Antibody Fv design against a DUF59 domain-containing protein

The target was a DUF59 domain-containing protein from Alphaproteobacteria.

Target sequence: MAQRQVEAIVAAIADIYGAPNESGMLCCTLEAVNAGGTDVSIQVMADSINISPYPYSEEPLTRLELSGALEELEDMELELVDWDANAFATVGTAGNEPVDVARLVDETFTKVLGCDAGYDPRATTEDLG

Starting Fv, numbered sequentially along each chain: VH: QVQLQQSGPGLVKPSQTLSLTCGISGDSIDSKRTAWNWLRQSPSRGLEWLGRTYYRKRWHNDYAVSMKSRITINPDTSRNQFSLQLNSVTPEDTAVYYCARAYLSVGGGGVNYAEVWGRGTLVTVSS VL: QSVLTQPPSASGTPGQRVTISCSGSSSDDDIINVNWYQQVPGKPPKLLIYYNMLRHSGVSDRFSGSKSGTSASLAISGLQSEDEADYYCEAEDTSNGDLVFGGGTKLTVL

Structure prediction before any mutation:
């Protein structure tokens, strides 16, 4: 079940981690609609992901842990970069393999952003530079 | 740069135990997201995965179903190496044996790909 | 129980595009996370593609991978004489967790 979404996310973010992104300015936005009908998104950049909306007042790394999103991703090295309660959260992912970032993105959509197991992420890649 | 150095005898008699060792330089055997594999290749059977060992809170072993009754893979952290023992060999076990360092995704989520290979050791099983 | 089937040989001329197929024996669930390896005679296998389509570090963008249903493909564009080698697909058998290799495809560059 989760393998289909992870495969799709890997395909969508592959260029972020390869030669097309020598400048580091590529951004892949993954969008979905959660079970409550709310539009949710995660943007993937070379060294970070940005979660928007982030509808919590808790520190994002704490929220990821409490939600269980990190349970299958133990030993993954994450860093808090920036956040604003009830708005967005940016988490540093530097040093992790693309497949593990994709698994984090999938877990975040389902366990933090309220997507059901069959959600369909739509991807758009932009050059921000 | 990670390198793998294989050692072990190239000739083993039928019914005996095949033993090989793979030394690791440029990485630690207990590295996260890493599995240490044994494989073999023969003209008649092609490439076959035999099993792996990896550290995730404790040492784990996964063995190919066909090999489970005869195979043991042991890590040795003090020497930074891992070994293969294959019991009760027959001439059908004649092959080039490889050790390989593979990426293994966190949480054991089914992703394994062998990115660094040893040079291979021909083991002949003959009386 | 999974078997990965590859054509035993493939050929092309320099500059052409060649594809090599890898098929599972039953359902989509029998092949996941397909890897591709190149083996030059006398040397160990070398990883080219992992997780269906990701290129390993240092691998030319002339190599690409894809997966659809029970089938995976390796494509080599701009074929060169040094691409002459054996190519193996590998995937996990979802029923028992074993890693399984295809029988290999010998690529000849004419």
């Amino acid at each position: 079940m989760a393998q289909r979404q992870v495969e799709a996310i890997v395909a969508a973010i592959a260029d972020i981690y390869g030669a097309p992104n020598e400048s580091g300015m590529l951004c892949c936005t993954l969008e979905a609609v959660n079970a409550g009908g709310t539009d949710v998104s995660i943007q993937v950049m070379a060294d970070s992901i940005n979660i928007s909306p982030y509808p919590y007042s808790e520190e994002p790394l704490t929220r990821l842990e409490l939600s269980g999103a990190l349970e299958e991703l133990e030993d993954m090295e994450l860093e808090l970069v920036d956040w604003d309660a009830n708005a967005f959260a940016t988490v540093g992912t530097a040093g992790n393999e693309p497949v593990d970032v994709a698994r984090l993105v999938d877990e975040t959509f389902t366990k933090v952003l309220g997507c059901d197991a069959g959600y369909d992420p739509r991807a758009t890649t932009e050059d921000l530079g | 740069q990670v390198q793998l150095q294989q050692s072990g005898p190239g000739l083993v008699k039928p019914s005996q135990t095949l033993s090989l060792t793979c030394g690791i330089s440029g990485d630690s055997i207990d590295s996260k997201r890493t599995a240490w594999n044994w494989l073999r290749q023969s003209p008649s059977r092609g490439l076959e995965w035999l099993g792996r060992t990896y550290y995730r809170k404790r040492w784990h072993n996964d063995y190919a179903v066909s090999m489970k009754s005869r195979i043991t893979i042991n890590p040795d952290t003090s020497r930074n190496q891992f070994s293969l023992q294959l019991n009760s060999v027959t001439p059908e076990d004649t092959a080039v044996y490889y050790c390989a360092r593979a990426y293994l995704s966190v949480g054991g989520g089914g992703v394994n790909y062998a990115e660094v290979w040893g040079r291979g050791t021909l083991v002949t099983v003959s009386s | 129980q999974s078997v990965l089937t590859q054509p035993p040989s493939a050929s092309g001329t320099p500059g052409q595009r060649v594809t090599i197929s890898c098929s599972g024996s039953s359902s989509d669930d029998d092949i996941i996370n397909v890897n591709w390896y190149q083996q030059v005679p006398g040397k160990p296998p070398k990883l080219l593609i992992y997780y269906n389509m990701l290129r390993h570090s240092g691998v030319s963008d002339r190599f690409s991978g894809s997966k659809s249903g029970t089938s995976a493909s390796l494509a080599i564009s701009g074929l060169q004489s040094e691409d002459e080698a054996d190519y193996y697909c590998e995937a996990e058998d979802t029923s028992n967790g074993d890693l399984v290799f295809g029988g290999g495809t010998k690529l000849t560059v004419l």

Every structure and effect on binding described here was predicted by computation, and none was measured.

The first candidate combined heavy Lys57 to Tyr, heavy Tyr103 to Arg and light Tyr51 to Met. Heavy Lys57 had grazed target Glu74, heavy Tyr103 had lain against target Glu97 and hydrogen-bonded to Asp100, and light Tyr51 had covered target Glu7, Val10 and Val99. The candidate ranked worse than the starting design, which remained the parent, the best design so far. No reliable pose emerged. Losing two well-engaged aromatic rings was a plausible cause, although the changes could not be separated.

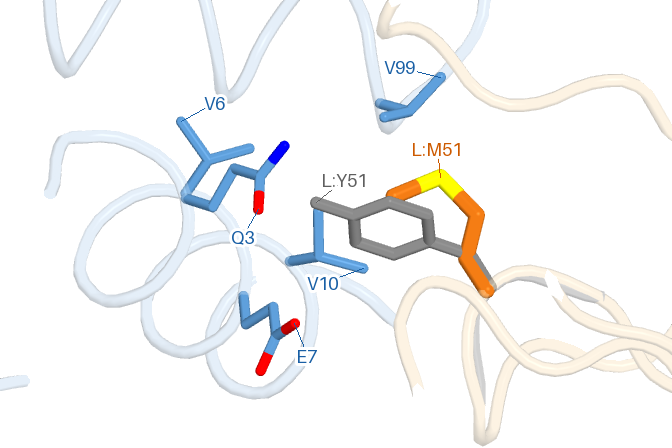
Light Tyr51 to Met, overlaid on the parent's pose near target Glu7, Val10 and Val99, with the old side chain gray, the new one orange and target residues blue. In every panel, a dashed line is a polar contact in that particular model; the text counts only contacts that most of the models share.

Heavy Gly107 to His altered a CDR-H3 residue that had lightly touched target Glu72 and Arg103. The predicted effect was negative. The complex could not be modelled with confidence, but the loop may have needed glycine's small size or backbone freedom.

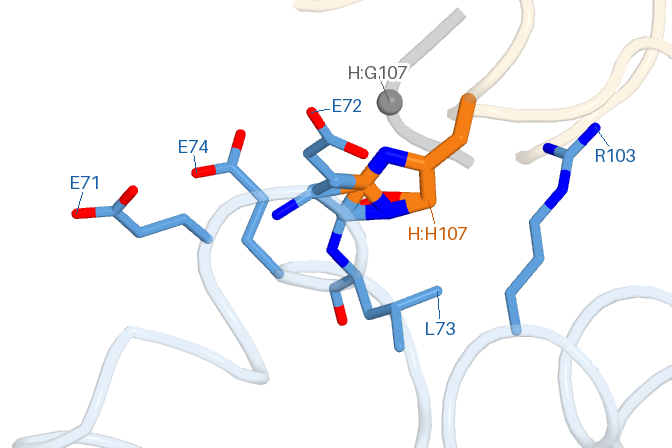
Heavy Gly107 to His, near target Glu72, Leu73 and Arg103.

In CDR-H1, heavy Arg33 to Asp replaced a residue that had formed a salt bridge with target Asp100 and a hydrogen bond to the backbone of Asp75. This candidate underperformed in silico. Its placement was uncertain, though a carboxylate would probably have been repelled by this acidic patch.

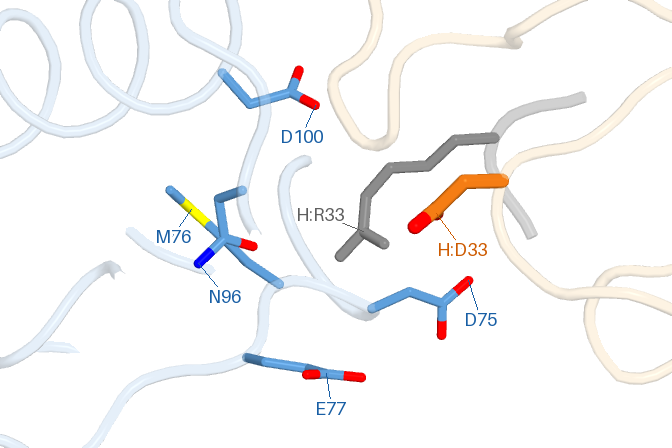
Heavy Arg33 to Asp, near target Asp75, Met76 and Asp100.

Light Leu54 to Met came next, at a CDR-L2 position resting on Val10 and Ala14 of a target helix. The calculation disfavored it and gave no dependable pose. Both side chains are hydrophobic, so branched leucine may simply have fitted better than the more flexible methionine.

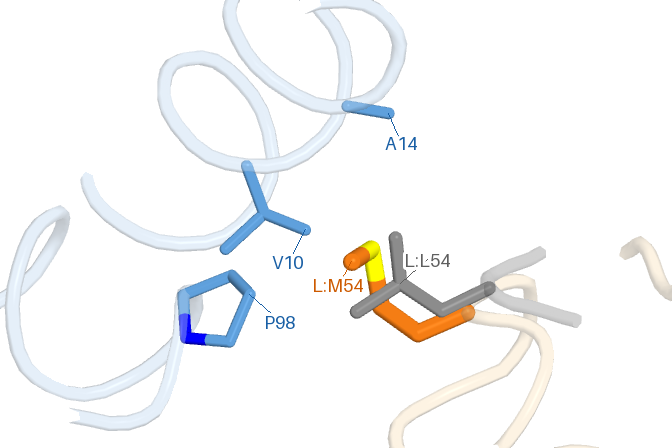
Light Leu54 to Met, with target Val10, Ala14 and Pro98.

The neighboring change, light Met53 to Leu, involved a residue lying against target Ala11 and Ala14. It ranked better and became the parent. Leucine contacted only Ala11, so added contact did not explain the gain. A less flexible hydrophobic group may have suited this small nonpolar surface.

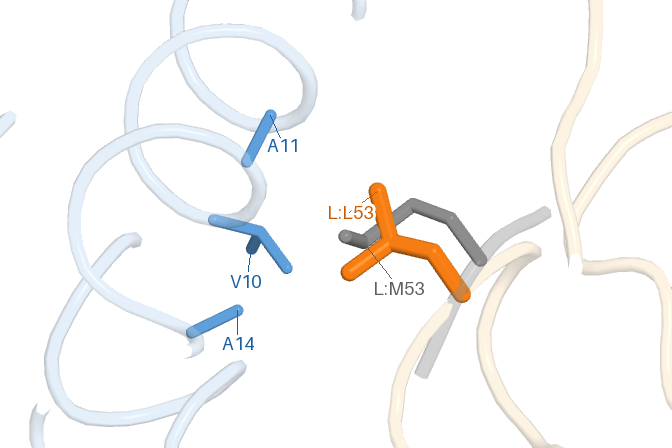
Light Met53 to Leu, with target Val10, Ala11 and Ala14.

Light Leu53 to Asn then replaced the leucine that sat on target Ala11. The candidate ranked far worse, and leucine was kept. No trustworthy pose was obtained. Asparagine is close to leucine in size, which suggested that the penalty came from setting a polar amide against a nonpolar helix face.

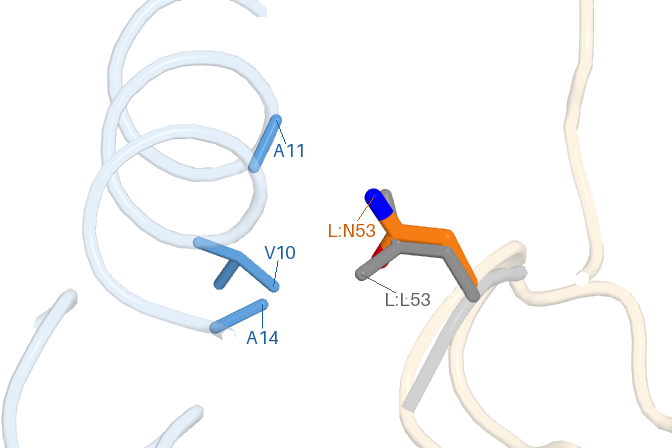
Light Leu53 to Asn, with target Val10, Ala11 and Ala14.

Three heavy chain changes came together: Arg33 to Lys, Val106 to Thr and Val111 to Asp. In the parent, Arg33 had bonded to the backbone of target Asp75, Val106 had touched target Leu73 and Asp100 while its backbone bonded to Arg103, and Val111 had met target Val99. The combination was inferior by the score. Heavy Lys33 touched target Asp75 without the hydrogen bond, heavy Thr106 stayed on target Leu73 and hydrogen-bonded to Asp100, and heavy Asp111 formed a salt bridge with target Arg103. Heavy Gly107 also gained a backbone bond with target Glu72. The new polar contacts may not have repaid the cost of shedding water, but no single change could be blamed.

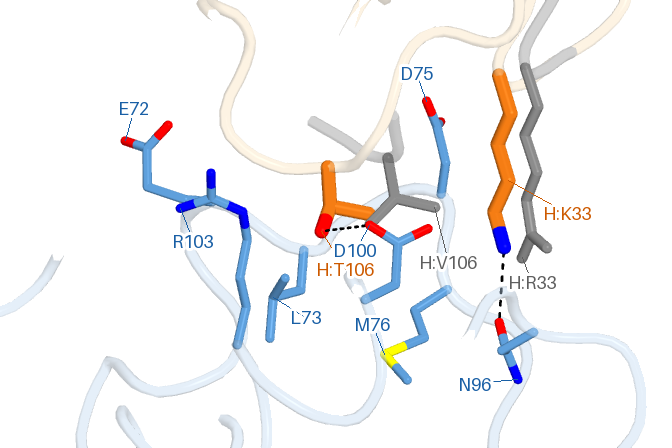
Heavy Val106 to Thr and heavy Arg33 to Lys, among target Leu73, Asp75, Asp100 and Arg103.

Light Tyr51 to Ala removed the CDR-L2 ring that contacted target Glu7, Val10 and Val99. It underperformed the parent in silico. The Fv adopted a different pose, with the alanine just brushing target Leu66. The tyrosine, which spanned two target helices, probably helped set the binder's orientation.

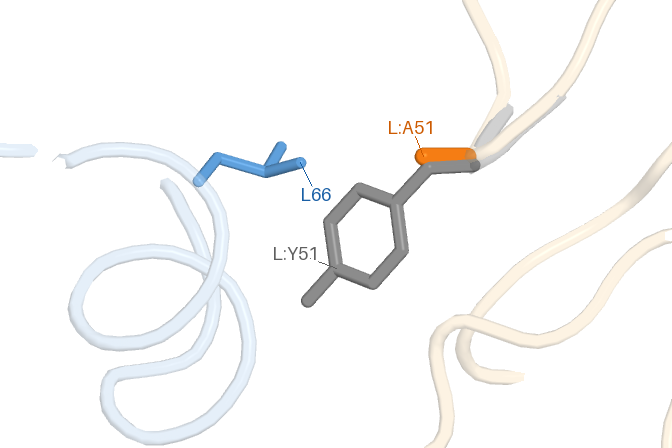
Light Tyr51 to Ala near target Leu66, with the parent overlaid on the new pose.

Heavy Gly108 to Asp in CDR-H3 was paired with light Asn33 to Pro in CDR-L1. The glycine had made no consistent contact, and the asparagine had skimmed target Gln3. The calculation favored the pair, and both were carried forward. The backbone of heavy Asp108 hydrogen-bonded to target Arg103, light Pro33 grazed target Glu7, and heavy Tyr113 and light Tyr50 settled against target Glu97. The new bond or a stiffer CDR-L1 could have helped, but neither change was tested alone.

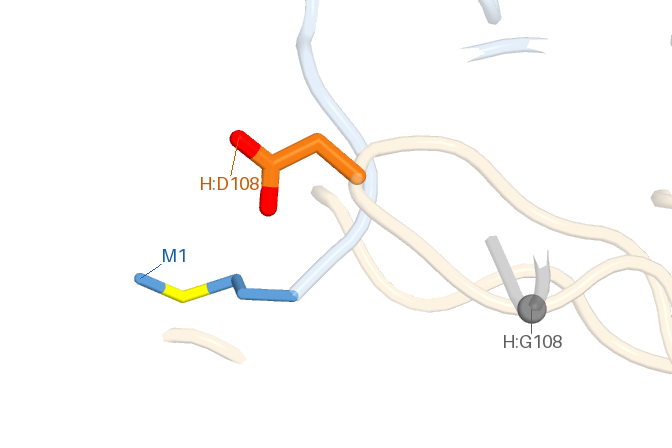
Heavy Gly108 to Asp and target Met1, with the parent overlaid on the new pose.

The next candidate carried heavy Lys32 to Thr, heavy Tyr113 to Trp and light Ile31 to Leu. Only the tyrosine, in CDR-H3, had engaged the target steadily, leaning on Glu97 and hydrogen-bonding to it. The predicted effect was positive, and all three entered the parent. Heavy Trp113 gave up that bond but covered target Glu97 and Val99, while heavy Val111 left Val99. Heavy Thr32 made no lasting contact, and light Leu31 just reached target Gln3 and Glu7. The salt bridge to target Glu74 passed from heavy Arg56 to heavy Lys57, heavy Val106 gained contact with target Leu73, and heavy Glu115 approached the like-charged target Glu97. The broader ring was a plausible contributor, though its effect was not isolated.

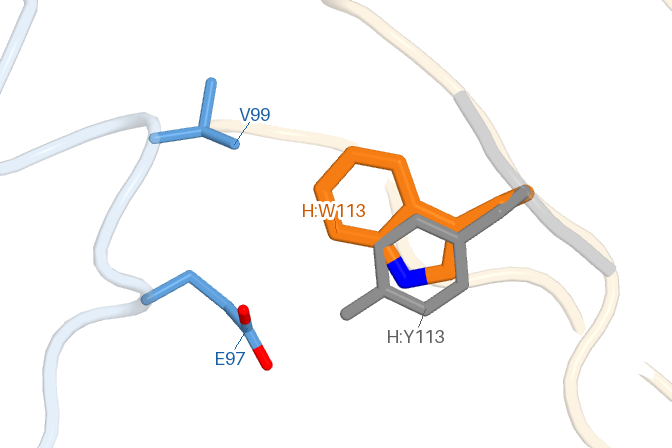
Heavy Tyr113 to Trp, with target Glu97 and Val99.

Heavy Ser105 to Arg changed a CDR-H3 residue that had hydrogen-bonded to target Arg103. The result ranked worse. The arginine formed a salt bridge with target Asp100, bonded to the backbone of Glu72 and lay along Leu73, so its contacts did not account for the loss. Added bulk and positive charge near target Arg103 may have outweighed them.

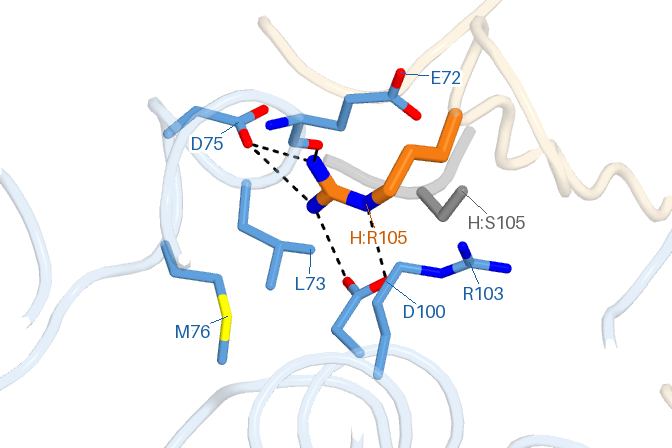
Heavy Ser105 to Arg, among target Glu72, Leu73, Asp100 and Arg103.

Light Leu31 to Gly removed a CDR-L1 side chain in marginal contact with target Gln3 and Glu7. This candidate outperformed the parent in silico and replaced it. Local contacts stayed marginal, but light Leu53 reached target Ala14, heavy Lys57 lay against target Glu74, and heavy Val106 rested on target Arg103. Hydrogen bonds from heavy Ser105 and Val106 to that arginine were lost. The benefit was perhaps indirect, through a small resettling of the interface.

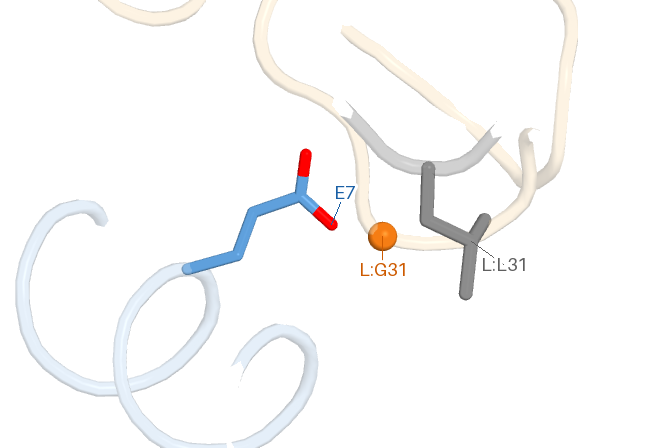
Light Leu31 to Gly, near target Glu7.

Heavy Val111 to Asp, light Gly31 to Leu and light Asn96 to Asp were then combined. Of the old residues, only the glycine had kept even faint contact, with target Gln3 and Glu7. The candidate ranked about the same, and the parent was retained. Heavy Asp111 and the backbone of heavy Val106 engaged target Arg103, by a salt bridge and a hydrogen bond respectively. Light Leu31 met target Arg4, and light Pro33 met target Gln3 and Glu7. The other changes may have offset the return of leucine.

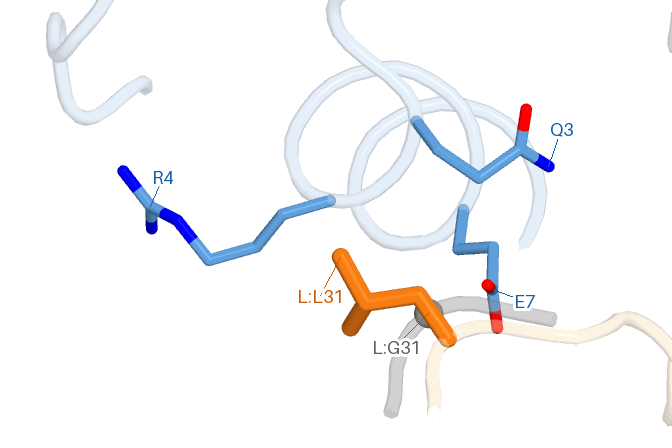
Light Gly31 to Leu, with target Gln3, Arg4 and Glu7.

Light Asp98 to Gly altered a CDR-L3 residue with no regular target contact. It was inferior by the score. Glycine made no such contact either, and light Leu53 lost touch with target Ala14. The contacts offered no direct explanation.

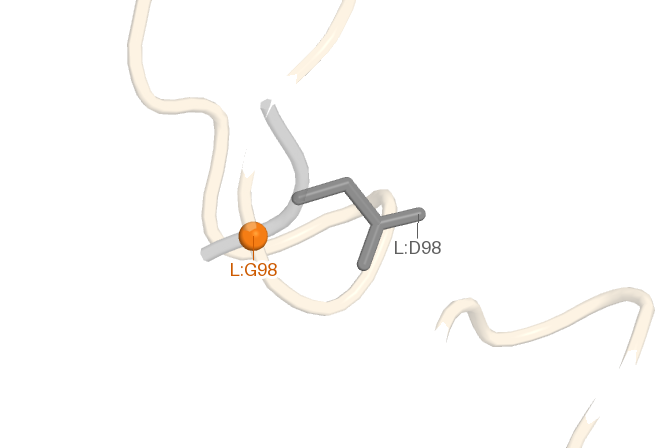
Light Asp98 to Gly, with no target residue close enough to be drawn.

The best design overall was the candidate that introduced light Gly31. It ranked far better than the start and had a confidently predicted interface. It differed from the start at heavy Thr32, Asp108 and Trp113 and light Gly31, Pro33 and Leu53.

Final sequence: VH: QVQLQQSGPGLVKPSQTLSLTCGISGDSIDSTRTAWNWLRQSPSRGLEWLGRTYYRKRWHNDYAVSMKSRITINPDTSRNQFSLQLNSVTPEDTAVYYCARAYLSVGDGGVNWAEVWGRGTLVTVSS VL: QSVLTQPPSASGTPGQRVTISCSGSSSDDDGIPVNWYQQVPGKPPKLLIYYNLLRHSGVSDRFSGSKSGTSASLAISGLQSEDEADYYCEAEDTSNGDLVFGGGTKLTVL

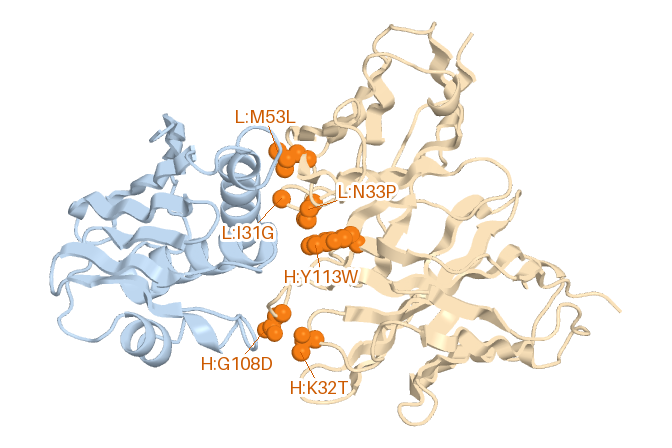
The whole final complex, with the target pale blue, the binder pale orange and side chains that differ from the start as orange spheres.

The predictions favored a binder that covered the target's nonpolar helix surface, with an aromatic light Tyr51 across target Glu7, Val10 and Val99 and leucines at light 53 and 54 over target Val10, Ala11 and Ala14. They also favored complementary charges, with heavy Arg33 at target Asp100, heavy Lys57 at target Glu74, light Lys67 at target Glu7 and light Asp30 at target Arg4, although only the first was tested alone. The preferred heavy CDR-H3 placed aromatic Tyr103 and Trp113 around target Glu97 and hydrophobic Val106 on target Leu73. Small residues were favored at heavy 105, heavy 107 and light 31. The calculations argued against an acid at heavy 33, a polar amide at light 53, methionine at light 53 or 54, glycine at light 98 and loss of the ring at light 51. Extra salt bridges alone did not reliably improve predicted binding.